Mutational analysis of a nanobody designed against a DUF3168 domain-containing protein

Target sequence: MDSVLKDVGAYKNRILSLFINSPEIISLLLNDNLTDDNVENLVYSQIFPYLYVNETQTDQLSYLCIEVEVPRVPTKMIKDMKIIVWAYCHKGIMKYSKKDYLGTRADILADMADQCLTGSDSFGIGRPSLESVTYFFPNDKYYGRQLIYTMPEFKVKSR

Starting nanobody (numbered sequentially, not by an antibody scheme): QVQLVESGGGLVQAGGSLRLSCAASGSIPDDYRAGWYRQAPGKERELVAAISSRGTANYADSVKGRFTISRDNAKNTVYLQMNSLKPEDTAVYYCNFFTYGFASGRFYKADYWGKGTPVTVSS

This is the structural model for those sequences.
């Protein structure tokens, strides 16, 4: 690592990889139409490494958006990193059934994203800690969740 | 370089059981997905069972209730417990590990296959 900004990009790519390797996430986003080409096409169409909201409001689809923030430029000691996930769906497809769940499609999608981020030591320095679950209401046609995570310390070097 | 080694196949009487193992050598991320496929002579290879990185399994209808897929992430090994075997289960069984990646701005699929282990179920 030579740059905080390169680290942000690397973490975003890692989160994208976690999501596209979750059969539950990709099945939900693709409405069970799973092919390698359809999975490839998710990135920058339904999974974004920035906050994207469909301005036309015509697509009855589900979306995952991520952001990685470093509120303080790190020194060699302690720094905070935040991961933000927006999981949202068009209201027209919000009603959805899954065994053992009673929530909306957006709630299920958010839960799937959470399990990806917190299910293993995927970042090499610990697991993200979920700090906040709030409404995400980008416009009249879409509803979802905003999830905010903190990392313990994404880089520790004493030299 | 990842290599997959299947074991546990062989000859068994109808109604019997076998346990297949598939161990990965080399470095593999623990977010891989895995599955067992089979190919009988003159037929296309078909999915038998798959398991996600989190342990969620799914099965072909022909084996539901008889076969169980499981994984041991510490050993990078996937198992297929086959019970109540029938002659129509006779095939070469292949394991598959795969993961998708998004690196250098490009999507890729890392897809690994074993060489297969024959299973014969006699009547």
């Amino acid at each position: 690592m030579d740059s905080v900004l390169k680290d942000v990009g690397a973490y975003k790519n890692r989160i994208l990889s976690l999501f596209i390797n979750s059969p539950e996430i990709i099945s939900l986003l693709l409405n069970d139409n799973l092919t390698d080409d359809n999975v490839e096409n998710l990135v920058y169409s339904q999974i974004f490494p920035y906050l994207y909201v469909n301005e036309t409001q015509t697509d009855q689809l589900s979306y995952l958006c991520i952001e990685v923030e470093v509120p303080r430029v790190p020194t060699k000691m302690i720094k905070d990193m935040k991961i933000i996930v927006w999981a949202y769906c068009h209201k027209g497809i919000m009603k959805y059934s899954k065994k053992d769940y009673l929530g909306t499609r957006a709630d299920i999608l958010a839960d799937m994203a959470d399990q990806c981020l917190t299910g293993s030591d995927s970042f090499g320095i610990g697991r993200p800690s979920l700090e906040s679950v709030t409404y995400f209401f980008p416009n009249d046609k879409y509803y979802g969740r905003q999830l905010i995570y903190t990392m313990p310390e994404f880089k520790v070097k004493s030299r | 370089q990842v290599q997959l080694v299947e074991s546990g196949g062989g000859l068994v009487q109808a109604g019997g059981s076998l346990r297949l193992s598939c161990a990965a050598s080399g470095s593999i991320p623990d977010d891989y997905r895995a599955g067992w496929y089979r190919q009988a002579p003159g037929k296309e290879r078909e999915l038998v069972a798959a398991i996600s990185s989190r342990g969620t399994a799914n099965y072909a209808d022909s084996v539901k209730g008889r076969f169980t897929i499981s994984r041991d992430n510490a050993k990078n090994t996937v198992y297929l417990q086959m019970n109540s075997l029938k002659p129509e289960d006779t095939a070469v069984y292949y394991c598959n590990f795969f993961t998708y990646g998004f690196a250098s701005g490009r999507f890729y699929k890392a897809d690994y296959w074993g060489k297969g282990t024959p299973v014969t179920v006699s009547s």

None of these binders has been made or assayed, and all structures and effects on binding are predictions.

With R33I, T56S, G101P and A103R, the binder is expected to bind less tightly than the starting design, which remains the incumbent, or best design so far. The replaced residues make marginal contact at most: binder R33 lies near target N21, P23 and I26, T56 near target E24, and G101 near target S17 and I20. The mutant has no reliable pose. Proline may restrict the CDR3 backbone, but the contacts do not identify a cause.

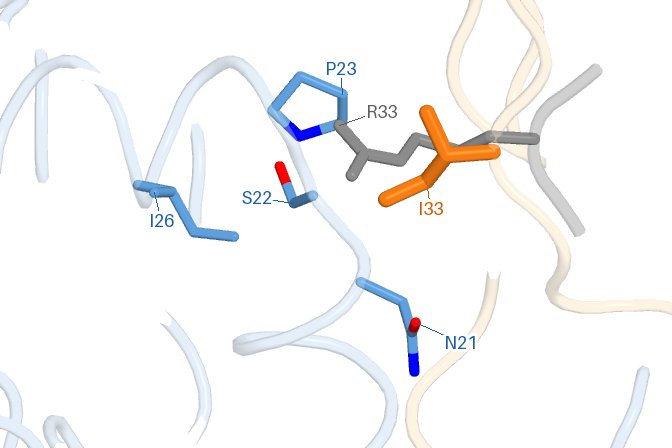
R33I beside target N21, P23 and I26, with the old side chain gray, the new one orange and target residues blue. These views use one predicted model apiece and draw its polar contacts as dashes; some don't hold up in repeat predictions, and the text doesn't count them.

The R33Y, R54Y, T99S, F102S mutant looks like a step backward in predicted affinity. In the incumbent, R54 of CDR2 forms a salt bridge with target E24 and a hydrogen bond to target Q115. In CDR3, T99 hydrogen-bonds to target N21 and F102 rests against target L16, V43 and Y44. Giving up the charge and the ring together may be why no dependable pose emerges.

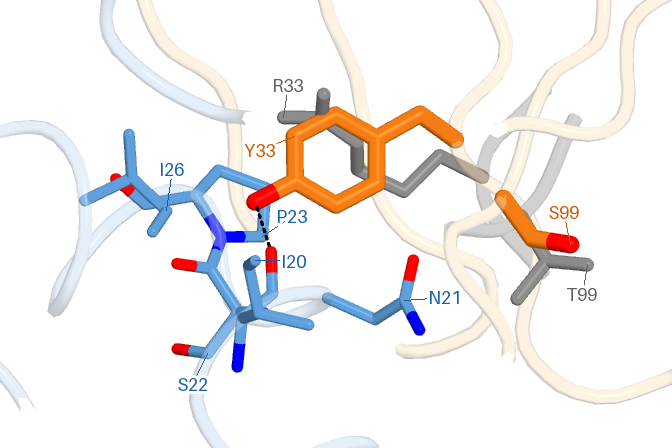
R33Y and T99S near target I20, N21 and P23.

The predicted effect of R54A, F102Y, F107Y and K109L on affinity is detrimental. Alanine and leucine cannot make the salt bridges from binder R54 to target E24 and from binder K109 to target D36. The tyrosines add hydroxyls to rings that lie on largely nonpolar surface, including target I20 and V39 under F107. Any of these could contribute, as the mutant's placement is uncertain.

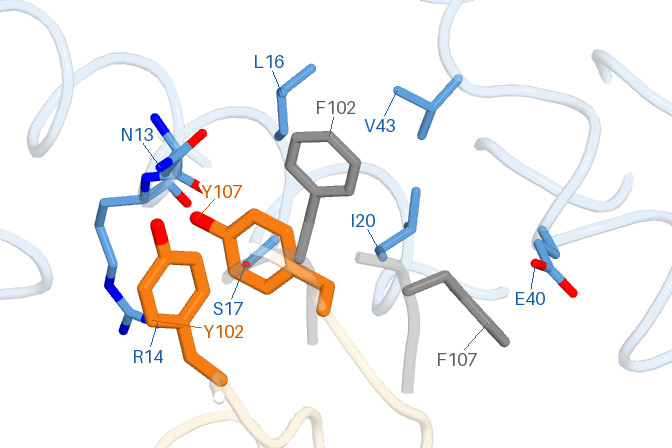
F107Y and F102Y, overlaid on the earlier design's pose, with target L16, I20 and V43.

With the incumbent as the baseline, D31E, T56S, A57D and A103G raise predicted affinity, and all are carried forward. In CDR1, the longer E31 keeps the salt bridge to target R14 and also reaches target L18 and N21. In CDR2, S56 hydrogen-bonds to target E24, which threonine only grazed. Binder D57 and G103 make no persistent contact, and F102 leaves target L16. The new contacts plausibly explain the gain, though neither is tested alone.

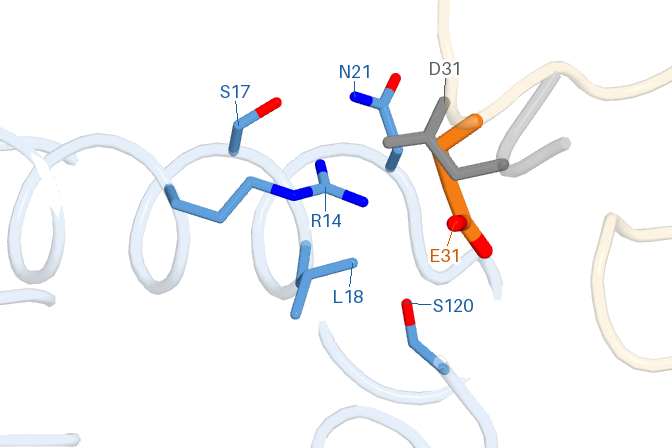
D31E with target R14, L18 and N21.

In silico, R33I, N58V, Y108K and A110I should raise affinity for the target, and this mutant becomes the incumbent. Binder I33 lies against target P23, as R33 now did, offering a nonpolar partner for the proline ring without the charge. K108 only brushes target E40, V58 and I110 have no lasting contact, and E31 loses its salt bridge to target R14. These contacts do not readily account for the improvement. R33I also appeared in the first mutant, so its companions evidently matter.

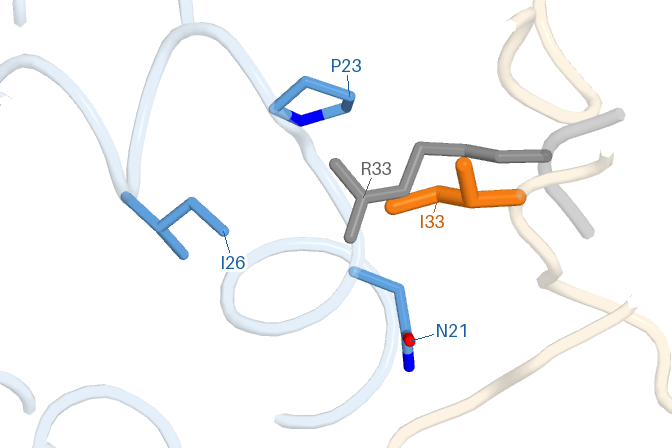
R33I with target N21, P23 and I26.

With E31D, S56T, F102S and K108Y, the binder is expected to bind much less tightly. The shorter D31 no longer reaches target L18 and N21, and T56 touches target E24 without the hydrogen bond. Binder S102 gains a hydrogen bond to target N13, which phenylalanine barely approached, while position 108 stays at the edge of target E40. The losses in CDR1 and CDR2 may outweigh the new bond.

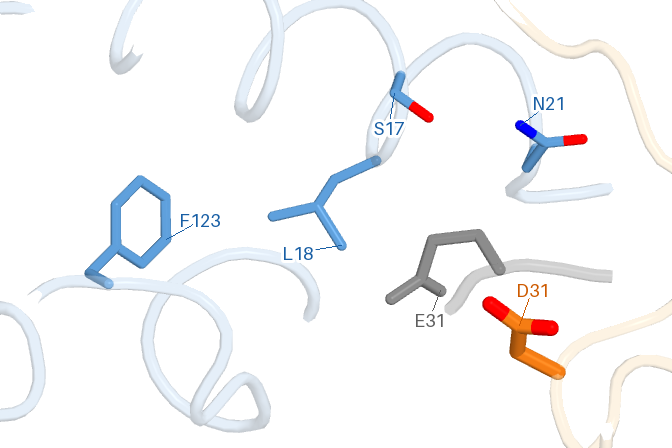
E31D near target S17, L18 and N21.

The E31D, I33R, S56T, K108Y mutant looks like a large step backward in computed affinity. It restores starting residues, including those at the binder positions facing target L18 and N21 (31), P23 (33) and E24 (56), and yields no trustworthy pose. The result supports the earlier substitutions as a group without ranking them.

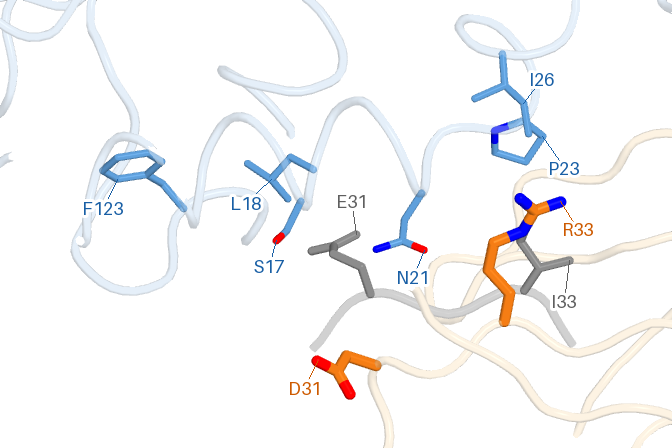
E31D and I33R with target L18, N21 and P23.

For S56L, Y100K, R106K and K108R, the expected effect on affinity is strongly detrimental. Binder Y100 in CDR3 covers target I20, N21, V39 and E40 and hydrogen-bonds to target D36, while its backbone bonds to target N21. Lysine lacks the flat ring that suits this surface, and leucine lacks the hydroxyl that S56 offers target E24. These seem likelier causes than the conservative exchanges at the peripheral positions 106 and 108, although the complex is not modelled reliably.

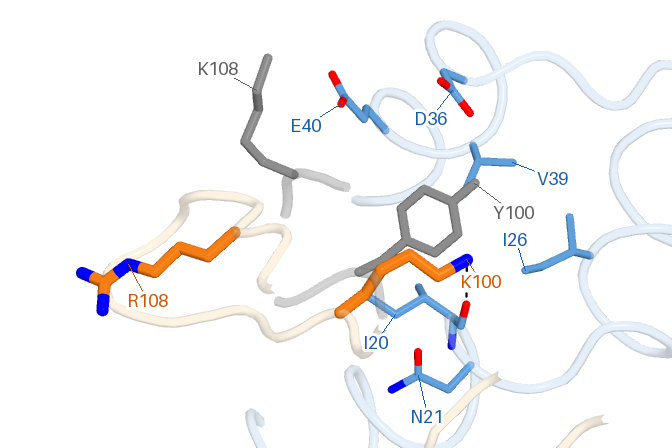
Y100K and K108R with target I20, N21, D36, V39 and E40.

Relative to the incumbent, I33N, S56T, Y100V and K109R sharply lower predicted affinity. Binder V100 retains target I20 and N21, including the backbone hydrogen bond, but loses target D36, V39 and E40. R109 still touches target D36 without the salt bridge, and T56 lacks the bond to target E24. The pose shifts, and target N21 gains hydrogen bonds to binder N33 while losing contact with E31 and its bond to T99. New packing, such as binder L47 on target L34, apparently cannot compensate.

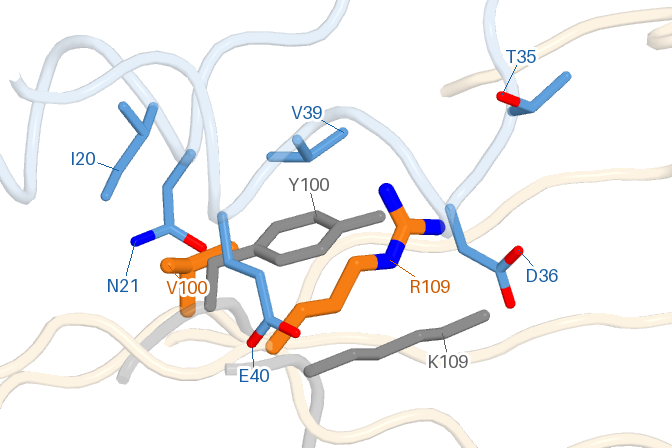
Y100V and K109R with target I20, D36, V39 and E40.

In silico, I33K, R54I, Y100L and K108R should greatly reduce affinity. Lysine puts a charge beside target P23, and leucine at binder position 100 is hydrophobic but cannot hydrogen-bond to target D36. Binder R54 only skims target L18, C116, G119 and S120 in this incumbent, so its contacts say little about its role. No convincing pose is available to separate these effects.

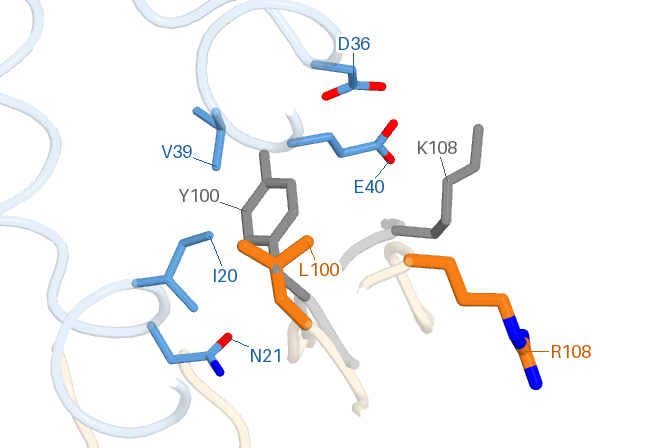
Y100L and K108R near target I20, D36, V39 and E40.

With R54H, S56R, Y100S and K109Y, the binder is expected to bind far more weakly. Serine is too short to span the surface under binder Y100, and tyrosine cannot replace the charge of K109, so both partners of target D36 are probably lost. A bulky arginine also replaces the serine facing target E24. The pose is unresolved, leaving these explanations tentative.

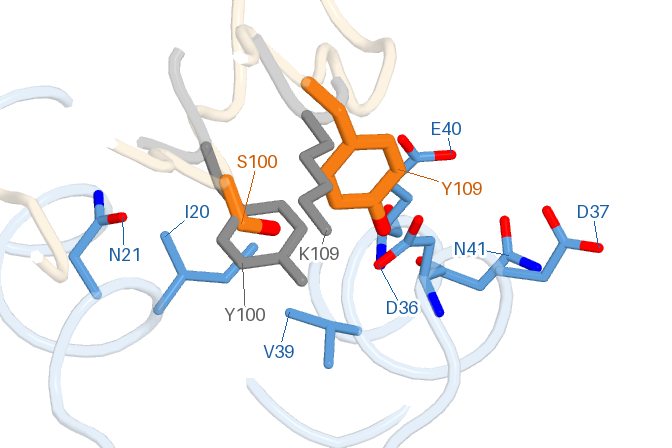
Y100S and K109Y, superimposed on the earlier design's pose, with target I20, D36, V39 and E40.

The S56T, F102L, R106G, K108P mutant looks like a major setback for predicted binding and has no well-defined pose. Of the replaced residues, only S56 makes a firm contact, with target E24. Binder F102 merely grazes target N13, and R106 and K108 lie at the margin of target E40. Glycine and proline on either side of F107 could disturb the shape of CDR3.

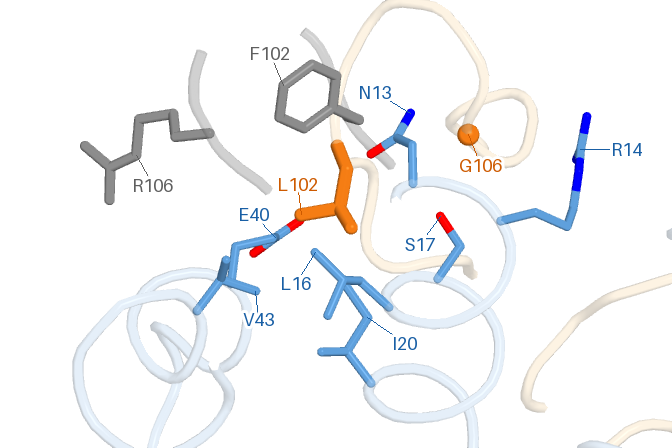
F102L and R106G near target N13, L16, S17 and E40.

The modelled effect of E31D, S52T, R54L and S56T on affinity is detrimental. Binder D31 again falls short of target L18 and N21, and T56 again meets target E24 without a hydrogen bond. L54 loses the slight contacts of arginine, whereas T52 preserves packing on target P23 and I33 gains target N21. The repeated pattern implicates positions 31 and 56 without distinguishing them.

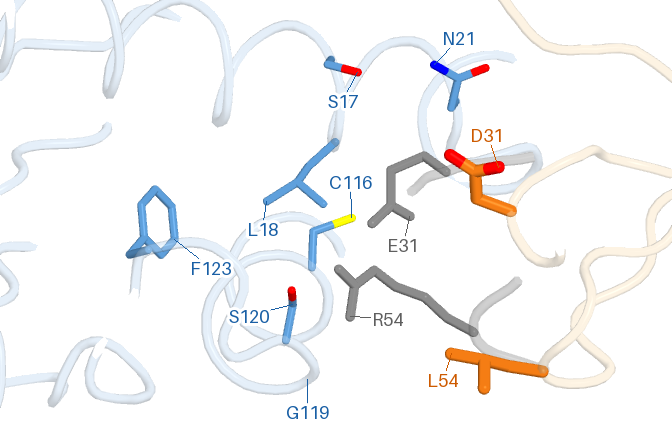
R54L and E31D with target L18, N21, C116 and G119.

Against the incumbent, T99K, G101D, F102N and K108R raise predicted affinity, and all are retained. Binder N102 hydrogen-bonds to target N13, a polar partner that probably suits an amide better than a phenyl ring. K99 gives up the hydrogen bond to target N21, D101 has no stable contact, and R108 remains peripheral to target E40. Elsewhere, I33 gains target N21, S56 bonds to the backbone of target E24, E31 leaves target L18 and N21, and D57 comes near the like charge of target E24. Since S102 also bonded to target N13 in a mutant that fared badly, the gain may reflect this broader readjustment.

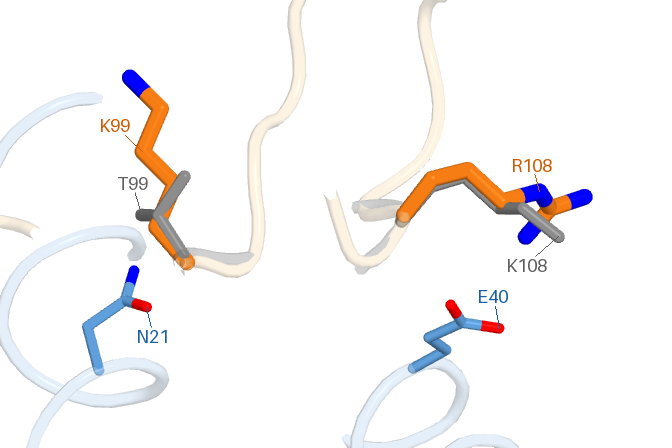
T99K and K108R with target N21 and E40.

In silico, S56T, V58L, R106H and F107Y should lower affinity substantially. Binder F107 now sits on target L16, S17, I20 and V43. Tyrosine adds a hydrogen bond to the backbone of target S17 but loses L16, perhaps because accommodating the hydroxyl moves the ring. T56 loses the bond to the target E24 backbone, L58 keeps the contact of valine with target P23, and H106 drops a faint contact with target N41. The changes at 56 and 107 are the likeliest costs.

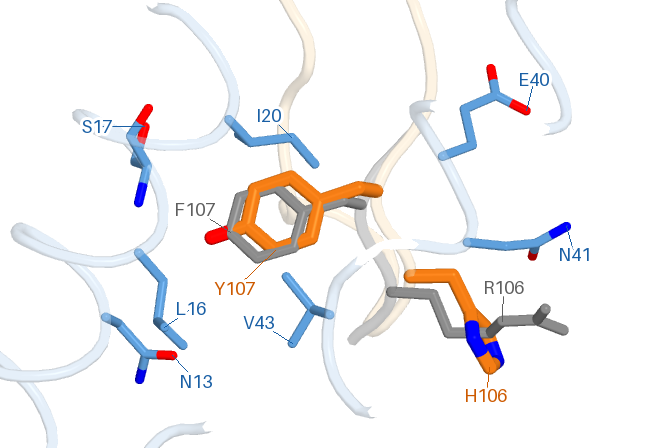
F107Y and R106H with target L16, S17, I20, N41 and V43.

With S52R, R54K, S56L and F107Y, the binder is expected to bind much less tightly. Y107 makes the same exchange of target L16 for a bond to S17. Binder K54 and L56 lose the hydrogen bonds that R54 and S56 make to the backbones of target Q115 and E24, respectively, and N102 loses its bond to target N13. R52 keeps target P23 and reaches C116, and binder D57 and D61 move away from like charges, but these benefits seem insufficient.

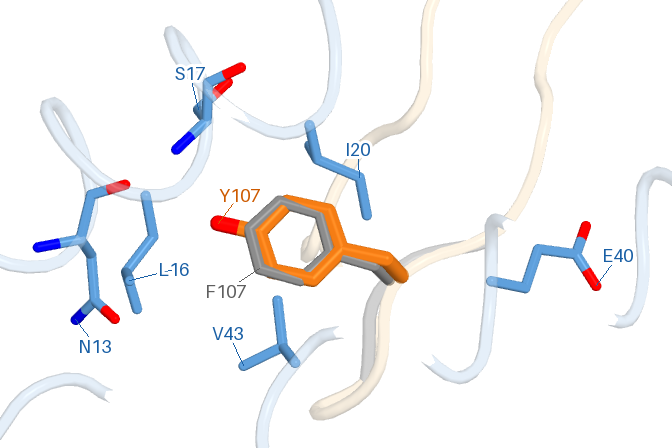
F107Y with target L16, S17, I20 and V43.

The S52N, R54D, V58T, R108I mutant looks like a large step backward in predicted affinity. Binder S52 and V58 both contact target P23, and their replacements make its surroundings more polar. Aspartate cannot donate the hydrogen bond of R54 to the target Q115 backbone, and it adds negative charge to a loop facing target E24. Isoleucine removes a charge near target E40. Without a credible pose, these remain inferences.

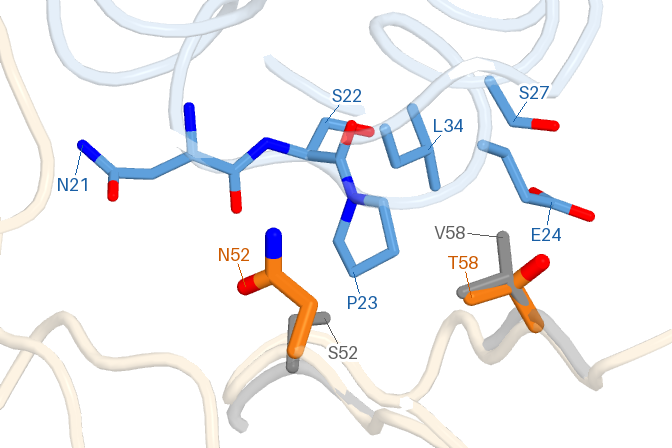
V58T and S52N, placed on the earlier design's pose, with target P23, E24 and S27.

The best design overall is therefore the incumbent established by T99K, G101D, F102N and K108R. Relative to the start it carries D31E, R33I, T56S, A57D, N58V, T99K, G101D, F102N, A103G, Y108R and A110I. Its interface is modelled with confidence, and its predicted binding is far better.

Final sequence: QVQLVESGGGLVQAGGSLRLSCAASGSIPDEYIAGWYRQAPGKERELVAAISSRGSDVYADSVKGRFTISRDNAKNTVYLQMNSLKPEDTAVYYCNFFKYDNGSGRFRKIDYWGKGTPVTVSS

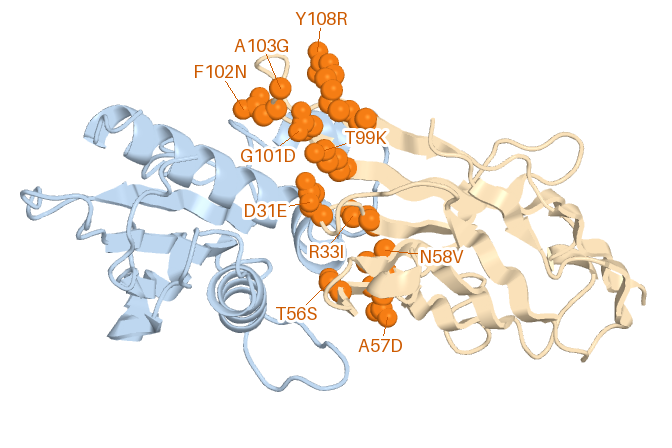
The final complex, with the target pale blue, the binder pale orange and side chains that differ from the start as orange spheres.

The predictions favor a binder that covers the largely helical patch of target L16, I20, V39 and V43 with aromatic rings: tyrosine at 100, which also bonds to target N21 and D36, and phenylalanine at 107. Lysine at 109 pairs with target D36, and a small polar residue at 102 can reach target N13. Around target P23 they favor compact side chains, namely I33, S52 and V58, with S56 and R54 bonding to the backbones of target E24 and Q115. Glutamate fares better than aspartate at 31, although its contacts do not persist in the final model.

The predictions argue against replacing Y100, K109 or R54, adding a hydroxyl to F107, or enlarging S56, even to threonine. Binder D57 and D61 are tolerated near the like charges of target E24 and D32, with no evidence that this proximity helps. Because every mutant combines several mutations, these preferences rest on recurring patterns rather than isolated effects.